A tryptophan lies exposed on a helix of this target, a broad, flat, greasy surface that most proteins would bury. Around it are a valine-rich helix face, a strand edge with free backbone groups, and a tyrosine next to a histidine and a lysine. The target is a DUF4160 domain-containing protein, and the binder is a small helical protein of 79 residues. Every structure and every binding effect described here comes from a model's prediction, not from an experiment.

Target sequence: MPKIFEYLGIVIFFYSNEHEPIHVHAKKGEFQSKAEFGIRNGEITEIKIKNISGASPLKGKELKNFEIFLEKYAEKIVEKWVNYFVYHKDVEFEKITKKLK

Starting binder sequence: EDPPERFLRMLLSLEDGSEETVKSFVALLRKQAEKSGNQEIIDAAEELQSFVDSGKINDEEKLIELFRKLVEAVQKDNQ

Co-folded model of the target and the binder:
Amino acid sequence: MPKIFEYLGIVIFFYSNEHEPIHVHAKKGEFQSKAEFGIRNGEITEIKIKNISGASPLKGKELKNFEIFLEKYAEKIVEKWVNYFVYHKDVEFEKITKKLK
Amino acid sequence: EDPPERFLRMLLSLEDGSEETVKSFVALLRKQAEKSGNQEIIDAAEELQSFVDSGKINDEEKLIELFRKLVEAVQKDNQ
């Protein structure tokens, strides 16, 4: 499954979409979490970070960095998701080196 | 076989595969189509959204046809 972003060592990538809403996985070292995107009227209205069964979740600084990244990049993440899963287009990997606030 | 048809059928079969879920997803596609600046993509997305908003989602053959038209327009622009 393709990597779509890296932010402060956190790798964000798409996983299987067979039975789940729009979502991404985030991994750093042995820690992994996912984020699910709620869509209403074409707008991203909710982002939920969830644990993955059998994996240790992101926590502390890494969870905070992931949360900030999601807030700033939500629209671009969803755009890449649609391009990849709906339109079957290749998606570009982007490394974000600037610390977001 | 036809990936656009398969994806749309999966969306319709979800527990949340209500008319509202399809409307919300199609609205997202329409907004992203507007950003493309490609009139064929925009027109296809508008036609799909109008169909879904009219409440005709039970006409799955037409829904799939309109969705495929949008996907093909986007893929044509990419190639």
């Amino acid at each position: 499954m393709p990597k779509i972003f890296e932010y402060l060592g956190i790798v964000i990538f798409f996983y299987s979409n067979e039975h789940e809403p729009i979502h991404v996985h985030a991994k750093k070292g042995e820690f992994q979490s996912k984020a699910e995107f709620g869509i209403r009227n074409g707008e991203i209205t909710e982002i939920k970070i969830k644990n993955i069964s059998g994996a240790s979740p992101l926590k502390g600084k890494e969870l905070k960095n992931f949360e900030i990244f999601l807030e700033k990049y939500a629209e671009k993440i969803v755009e890449k998701w649609v391009n990849y899963f709906v339109y079957h287009k290749d998606v570009e990997f982007e490394k974000i080196t600037k610390k977001l606030k | 076989e036809d990936p656009p048809e398969r994806f749309l059928r999966m969306l319709l079969s979800l527990e949340d595969g209500s008319e509202e879920t399809v409307k919300s997803f199609v609205a997202l596609l329409r907004k992203q189509a507007e950003k493309s600046g490609n009139q064929e993509i925009i027109d296809a997305a508008e036609e799909l959204q109008s169909f879904v908003d009219s409440g005709k989602i039970n006409d799955e053959e037409k829904l799939i046809e309109l969705f495929r038209k949008l996907v093909e327009a986007v893929q044509k622009d990419n190639q």

The tryptophan is the target's W81. In the starting model, the binder's F7 and F25 pack on it and on the target's V86. The binder's L28 reaches I39, G42 and V78, its K31 and K35 form salt bridges with E43 and E75, and its last helix lies along Y87. This starting design is the first template. Each candidate changes the current template, and a candidate predicted to bind better becomes the next one.

What happens with three swaps together: P to M at position 3 in the first helix, L to Q at position 29 in the second, and Q to W at position 75 in the last? Predicted binding is sharply reduced, and the template stays as it was. P3 packed on the target's H88, L29 on V82, and the Q75 side chain hydrogen-bonded to the backbone of Y87. Now M3 packs on W81 and V86, Q29 hydrogen-bonds to Y87, and W75 packs on Y87 and H88 while bonding to the backbone of V86. The whole binder sits differently, so the loss can't be pinned on one swap. One possible factor is that Q29 puts a polar group where a greasy one met a valine.

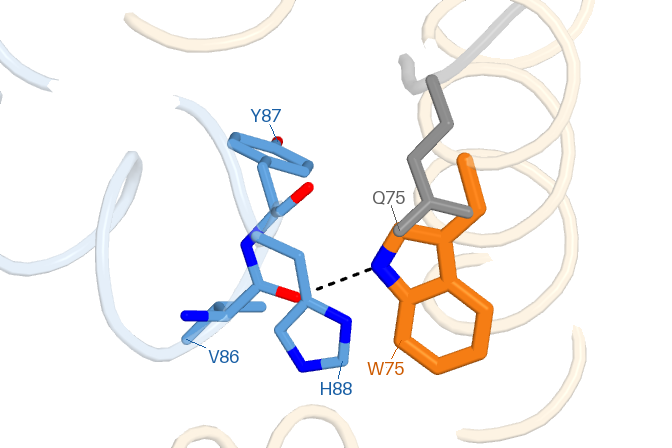
The Q to W swap at position 75, with the old side chain in gray, the new one in orange and the target's V86, Y87 and H88 in blue. Each close-up shows one of several predicted models, with close polar atoms joined by dashes; a bond that most other predictions lack is treated as absent in the text.

Does S to D at position 24, on the second helix near the target's strand edge, help or hurt? It is expected to help: predicted binding is improved, and the template now carries D24. S24 packed on the target's I39 and R40 and hydrogen-bonded to the backbone of N41. D24 keeps R40 and the N41 bond, gives up I39, and adds a backbone-to-backbone hydrogen bond with G42. A likely reason is that a somewhat longer polar side chain suits this polar edge better than a short serine.

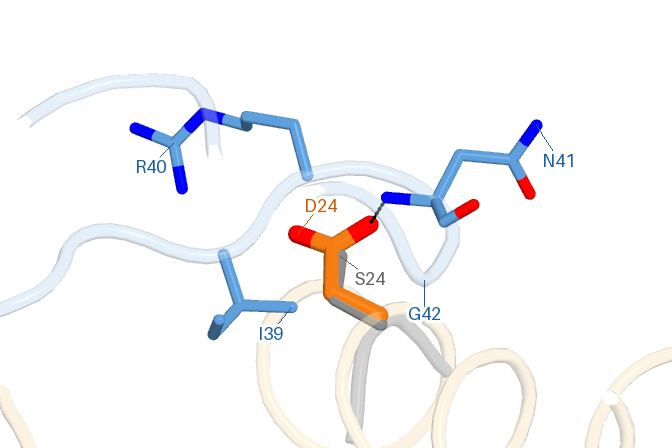
The S to D swap at position 24, beside the target's I39, R40, N41 and G42.

Can the template take F to Y at position 7, L to I at position 29 and Q to R at position 75 all at once? Predicted binding is essentially unchanged, so the three swaps are not kept. Y7 still packs on the target's W81 but loses V86, and F25 loses its own contact with W81. I29 stays on V82, and R75 still hydrogen-bonds to the backbone of Y87. The new side chains probably resemble the old ones enough, aromatic for aromatic and greasy for greasy, to do much the same work.

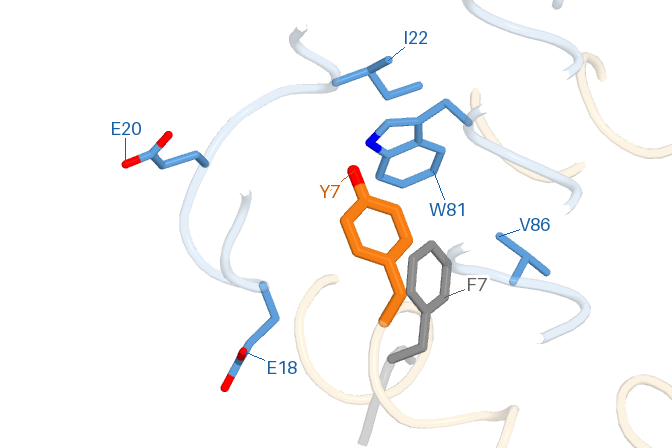
The F to Y swap at position 7, near the target's E18, E20, I22, W81 and V86.

How much does the size of the side chain at position 74 matter, if V becomes A on the last helix? On its own, this swap leaves predicted binding about level, and the template keeps V74. Both residues pack on the target's Y87. With A74, the binder's own backbone also hydrogen-bonds to K89. The smaller side chain gives up some greasy surface, which may offset the extra bond.

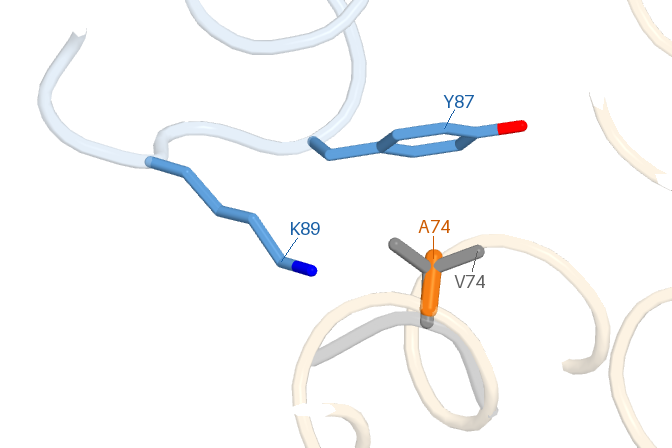
The V to A swap at position 74, facing the target's Y87 and K89.

What if V to A at position 74 comes with P to D at position 4 in the first helix and Q to L at position 32 in the second? Predicted binding is improved, and all three swaps enter the template. P4 had no steady contact, while D4 hydrogen-bonds to the target's H88. Q32 packed on V82; L32 packs on V82 and E79. A74 keeps Y87 and brings the backbone bond to K89, while K31 loses its packing on G42. Since A74 alone made no difference, the gain probably involves D4, L32 or the combination, and this candidate can't separate them. Leucine against valine is at least a natural greasy match.

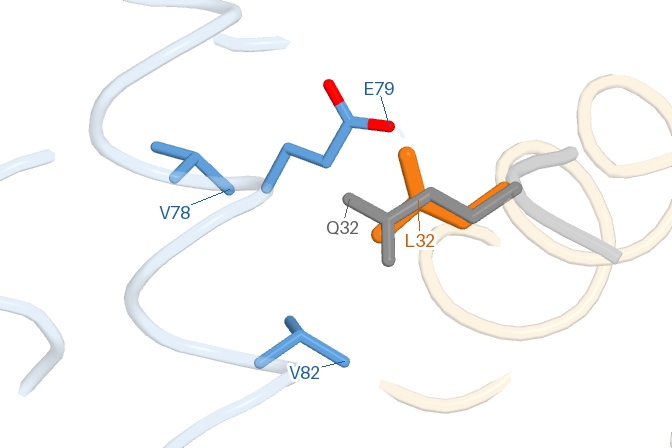
The Q to L swap at position 32, against the target's V78, E79 and V82.

Near the target's loop around H19, what do M to R at position 10, L to S at position 14 and E to R at position 19 do? Very little: the modelled interaction is no stronger and no weaker, and the template stands. M10 only grazed N17, H19 and E20, whereas R10 packs on H19 and hydrogen-bonds to it. L14 touched H19 lightly and S14 has no steady contact; position 19 has none before or after. The new bond may simply be too exposed to water to add much.

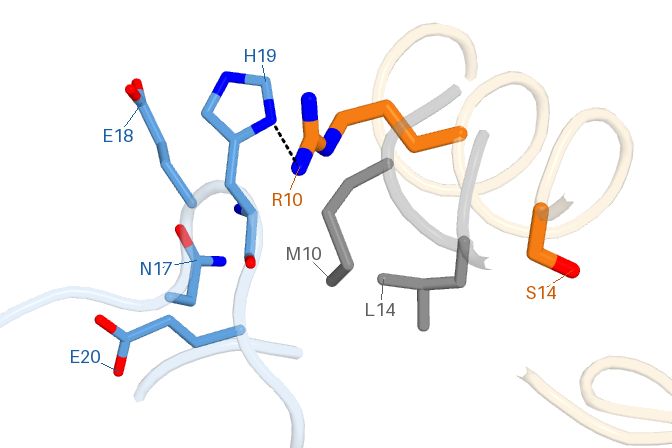
The M to R swap at position 10 and the L to S swap at position 14, near the target's N17, E18, H19 and E20.

What follows from L to F at position 14, F to L at position 25 and L to Q at position 28, the last two on the helix that faces W81 and the strand? The modelled interaction gets much weaker, and none of the three is kept. F25 packed on the target's W81 and V86, but L25 only brushes W81. L28 packed on I39, G42 and V78, and Q28 loses I39. D24 also loses its backbone bond with G42, and K31 its packing on E43. F14 does gain H19, and M10 now packs on E18. The swaps can't be ranked, but less greasy cover over W81 and I39 is a reasonable suspect.

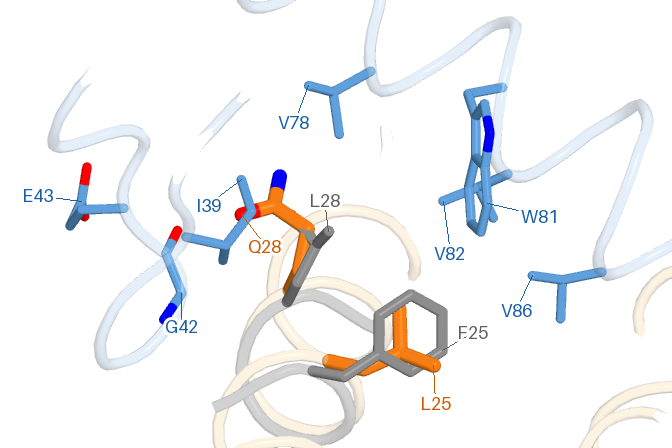
The L to Q swap at position 28 and the F to L swap at position 25, near the target's I39, G42, E43, V78, W81, V82 and V86.

Would more polar contacts pay off, with P to K at position 3, L to N at position 28 and Q to H at position 75? This candidate is expected to hurt, and the template is unchanged. K3 packs on the target's H88, which P3 only grazed. H75 bonds to the backbone of both Y87 and H88 and packs on H88. N28 bonds to the backbone of G42 but loses V78. So new hydrogen bonds come with weaker predicted binding; one plausible cost is a polar side chain where leucine covered greasy residues, though the other two swaps may share the blame.

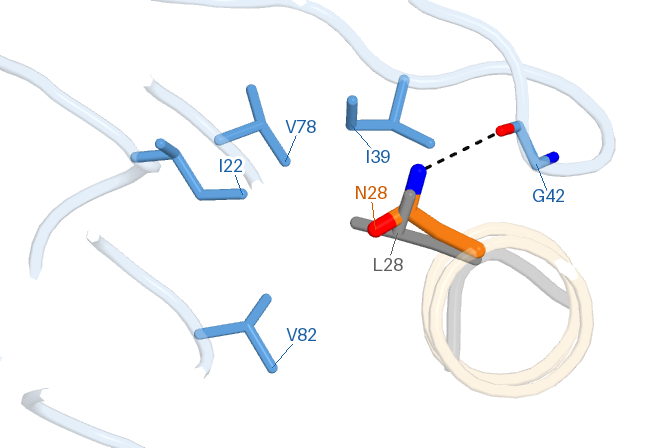
The L to N swap at position 28, near the target's I22, I39, G42, V78 and V82.

Do swaps away from the interface matter: S to A at position 50 in the third helix, with E to P at position 61 and K to R at position 69 in the fourth? Predicted binding holds steady, and the template is retained. None of these positions has a steady contact with the target, before or after. That fits the result, though contacts alone say nothing about how the binder folds.

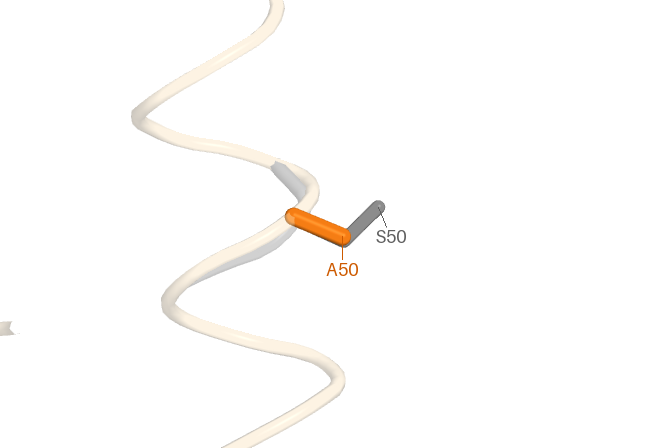
The S to A swap at position 50, where no target residue is close enough to be drawn.

Does position 24 need its negative charge? Here D to N at position 24 is joined by M to R at position 10 and K to R at position 62. The result is a tie, and the template keeps D24. N24 still packs on the target's R40 and bonds to the backbone of N41, but the backbone bond with G42 is gone. R10 packs on E18, and position 62 touches nothing. It seems a polar side chain of this size may be enough, charged or not, although the other swaps could mask a small effect.

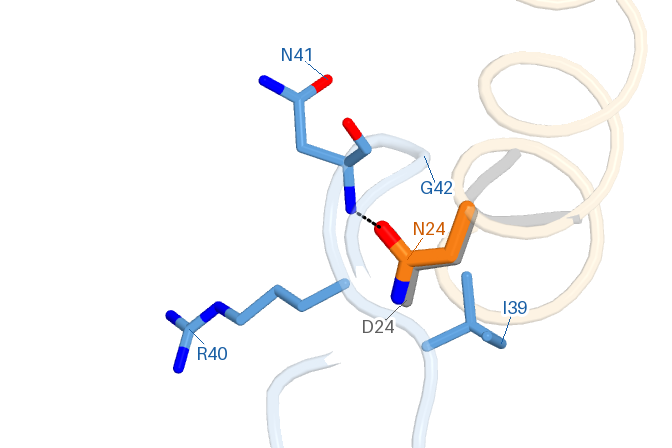
The D to N swap at position 24, beside the target's I39, R40, N41 and G42.

Can a flexible greasy side chain replace an aromatic one, with F to M at position 25? Predicted binding stays about the same, and F25 remains in the template. F25 packed on the target's W81 and V86. M25 holds W81 and reaches I22 instead, while the neighbouring L29 picks up V86. Methionine is long and greasy, which probably lets it keep the tryptophan covered.

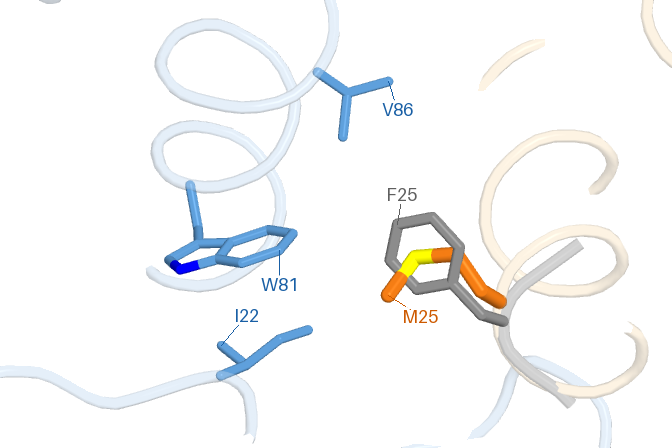
The F to M swap at position 25, facing the target's I22, W81 and V86.

What if F becomes L at position 7, D becomes E at position 24 and D becomes P at position 77, near the binder's end? Predicted binding is reduced, and the template does not change. L7 has no steady contact, where F7 packed on the target's W81 and V86. E24 keeps R40 and the N41 backbone bond but not the G42 one. P77 loses a faint touch on K89, and K31 trades packing on E43 for G42. The smaller side chain at position 7 may leave W81 less covered, but no single swap can be held responsible.

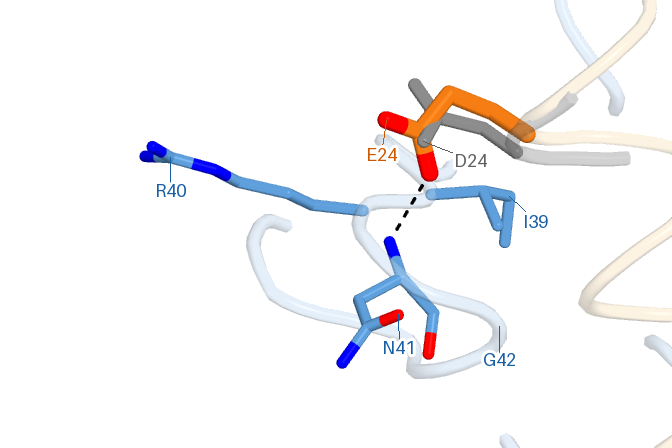
The D to E swap at position 24, beside the target's I39, R40, N41 and G42.

Could the strand edge prefer a greasy ring, with D to F at position 24, alongside S to A at position 13 and A to S at position 74? Predicted binding drops steeply, and the template remains. D24's packing on the target's R40 and its bonds with N41 and G42 all vanish, leaving F24 packed on I39. S74 still packs on Y87 but loses the backbone bond to K89, and position 13 touches nothing either way. A large greasy ring cannot satisfy the polar groups that aspartate met, which may explain much of the loss, though S74 could contribute.

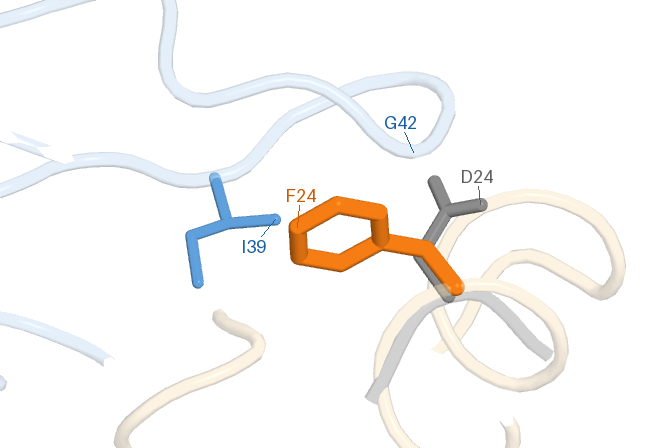
The D to F swap at position 24, near the target's I39 and G42, with the old binder laid onto the new pose.

Is the salt bridge from position 31 essential, or can K become H there? Predicted binding is unchanged, and K31 stays. K31 packed on the target's E43 and formed a salt bridge with it. H31 gives that up and hydrogen-bonds to E75, while the binder's K35 gains a salt bridge with E75. One polar contact seems to stand in for another on this acidic patch.

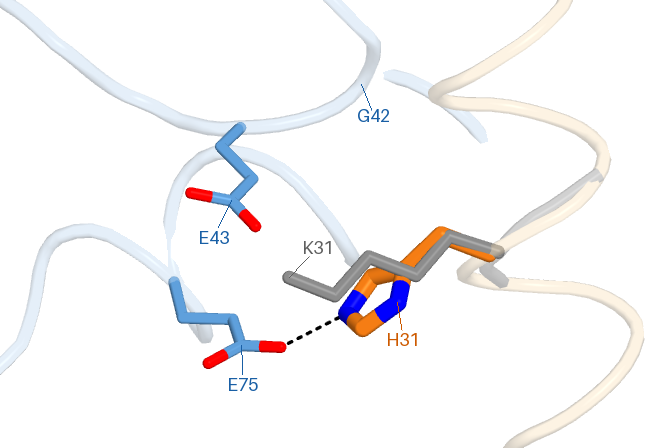
The K to H swap at position 31, near the target's G42, E43 and E75.

What does D to P at position 24, made alone, reveal? The modelled interaction gets weaker, and D24 stays in the template. P24 packs on the target's I39 and R40, but the bonds to N41 and G42 are both lost. Proline's side chain has no polar group to offer the strand edge, a likely reason for the drop.

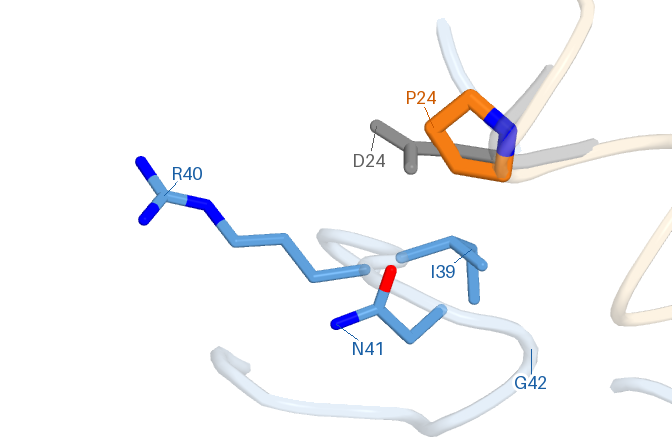
The D to P swap at position 24, beside the target's I39, R40, N41 and G42.

Can a bigger side chain near the binder's end find more to hold, with D to Y at position 77? It makes no real difference to predicted binding, and D77 is kept. Both D77 and Y77 only skim the target's K89. An aromatic ring adds little when it has no steady surface to rest on.

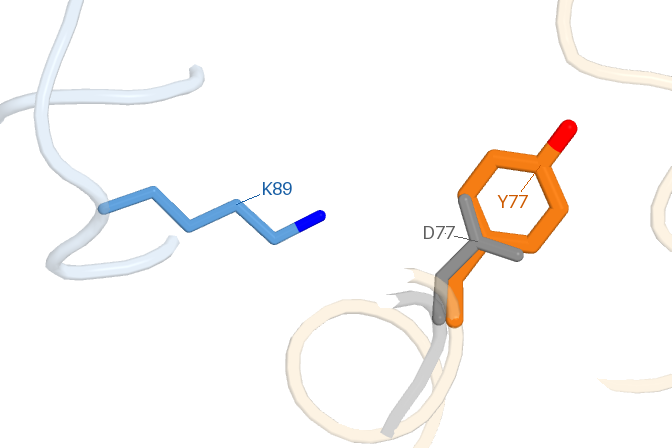
The D to Y swap at position 77, near the target's K89.

How much rests on the leucine at position 32, if L becomes S? Predicted binding is reduced, and L32 stays. L32 packed on the target's E79 and V82; S32 only lightly touches V82 and Y87, though L29 gains V86. Serine is small and polar, so it probably leaves the valine poorly covered. Made alone, this swap ties the loss to position 32.

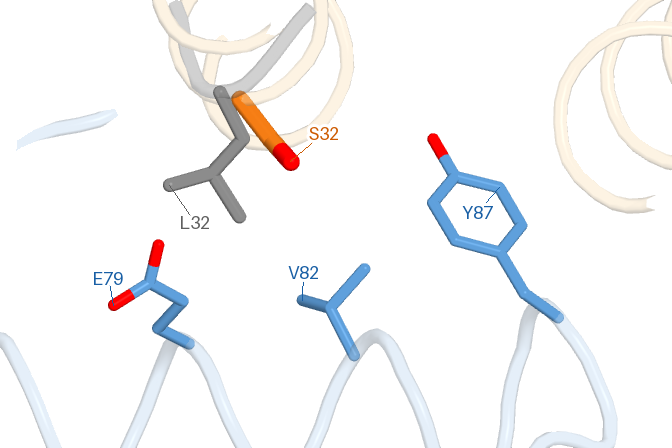
The L to S swap at position 32, near the target's E79, V82 and Y87.

Does position 7 need a ring, or will F to M do? Predicted binding comes out about equal, and the template keeps F7. F7 packed on the target's W81 and V86, while M7 packs on W81 and F85. A long, greasy side chain apparently suffices to stay on the tryptophan.

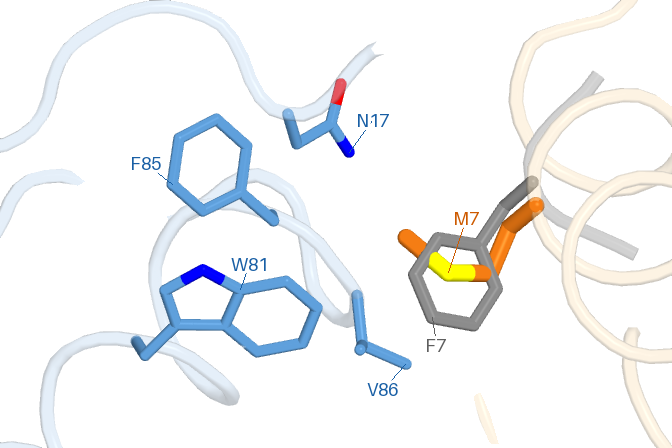
The F to M swap at position 7, near the target's N17, W81, F85 and V86.

The best design overall is therefore the template that carries D4, D24, L32 and A74, and it is predicted to bind better than the starting design.

Final binder sequence: EDPDERFLRMLLSLEDGSEETVKDFVALLRKLAEKSGNQEIIDAAEELQSFVDSGKINDEEKLIELFRKLVEAAQKDNQ

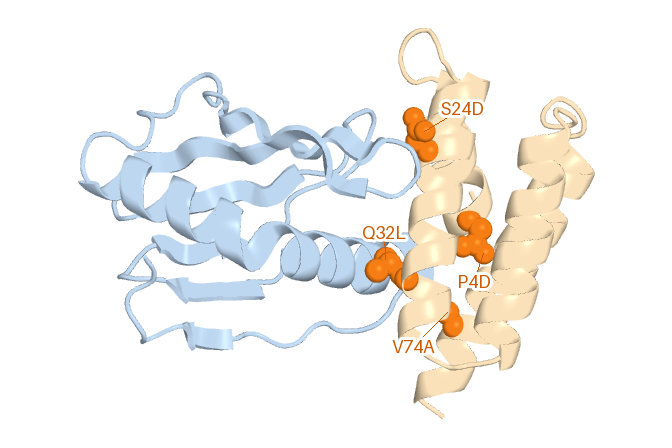
The whole final complex, with the target in pale blue, the binder in pale orange and the side chains that differ from the start as orange spheres.

What does this target want from a binder? The predictions favor a greasy centre with polar contacts around it. Positions 7 and 25 should cover the target's W81 with a large greasy side chain: phenylalanine or methionine serves at both, while leucine appears at each only in candidates that lose. Position 32 wants leucine over V82, not serine. Position 28 is best left as leucine, since glutamine and asparagine there both come with losses, though never alone.

At the strand edge, position 24 favors aspartate. It beats serine and proline in single swaps, and asparagine looks tolerated. Phenylalanine and glutamate occur only in weaker mixed candidates, so their own effects remain uncertain. Position 31 can meet the acidic patch with lysine or histidine. Along Y87, position 75 keeps its backbone bond with glutamine or arginine, and position 74 accepts valine or alanine. Aspartate at position 4 arrives with a gain, but its own share is unproven.

What the predictions advise against is trading greasy cover for extra hydrogen bonds, or putting side chains that cannot hydrogen-bond at position 24. Swaps at the rim or away from the target, such as those at positions 10, 50 and 77, offer little predicted gain.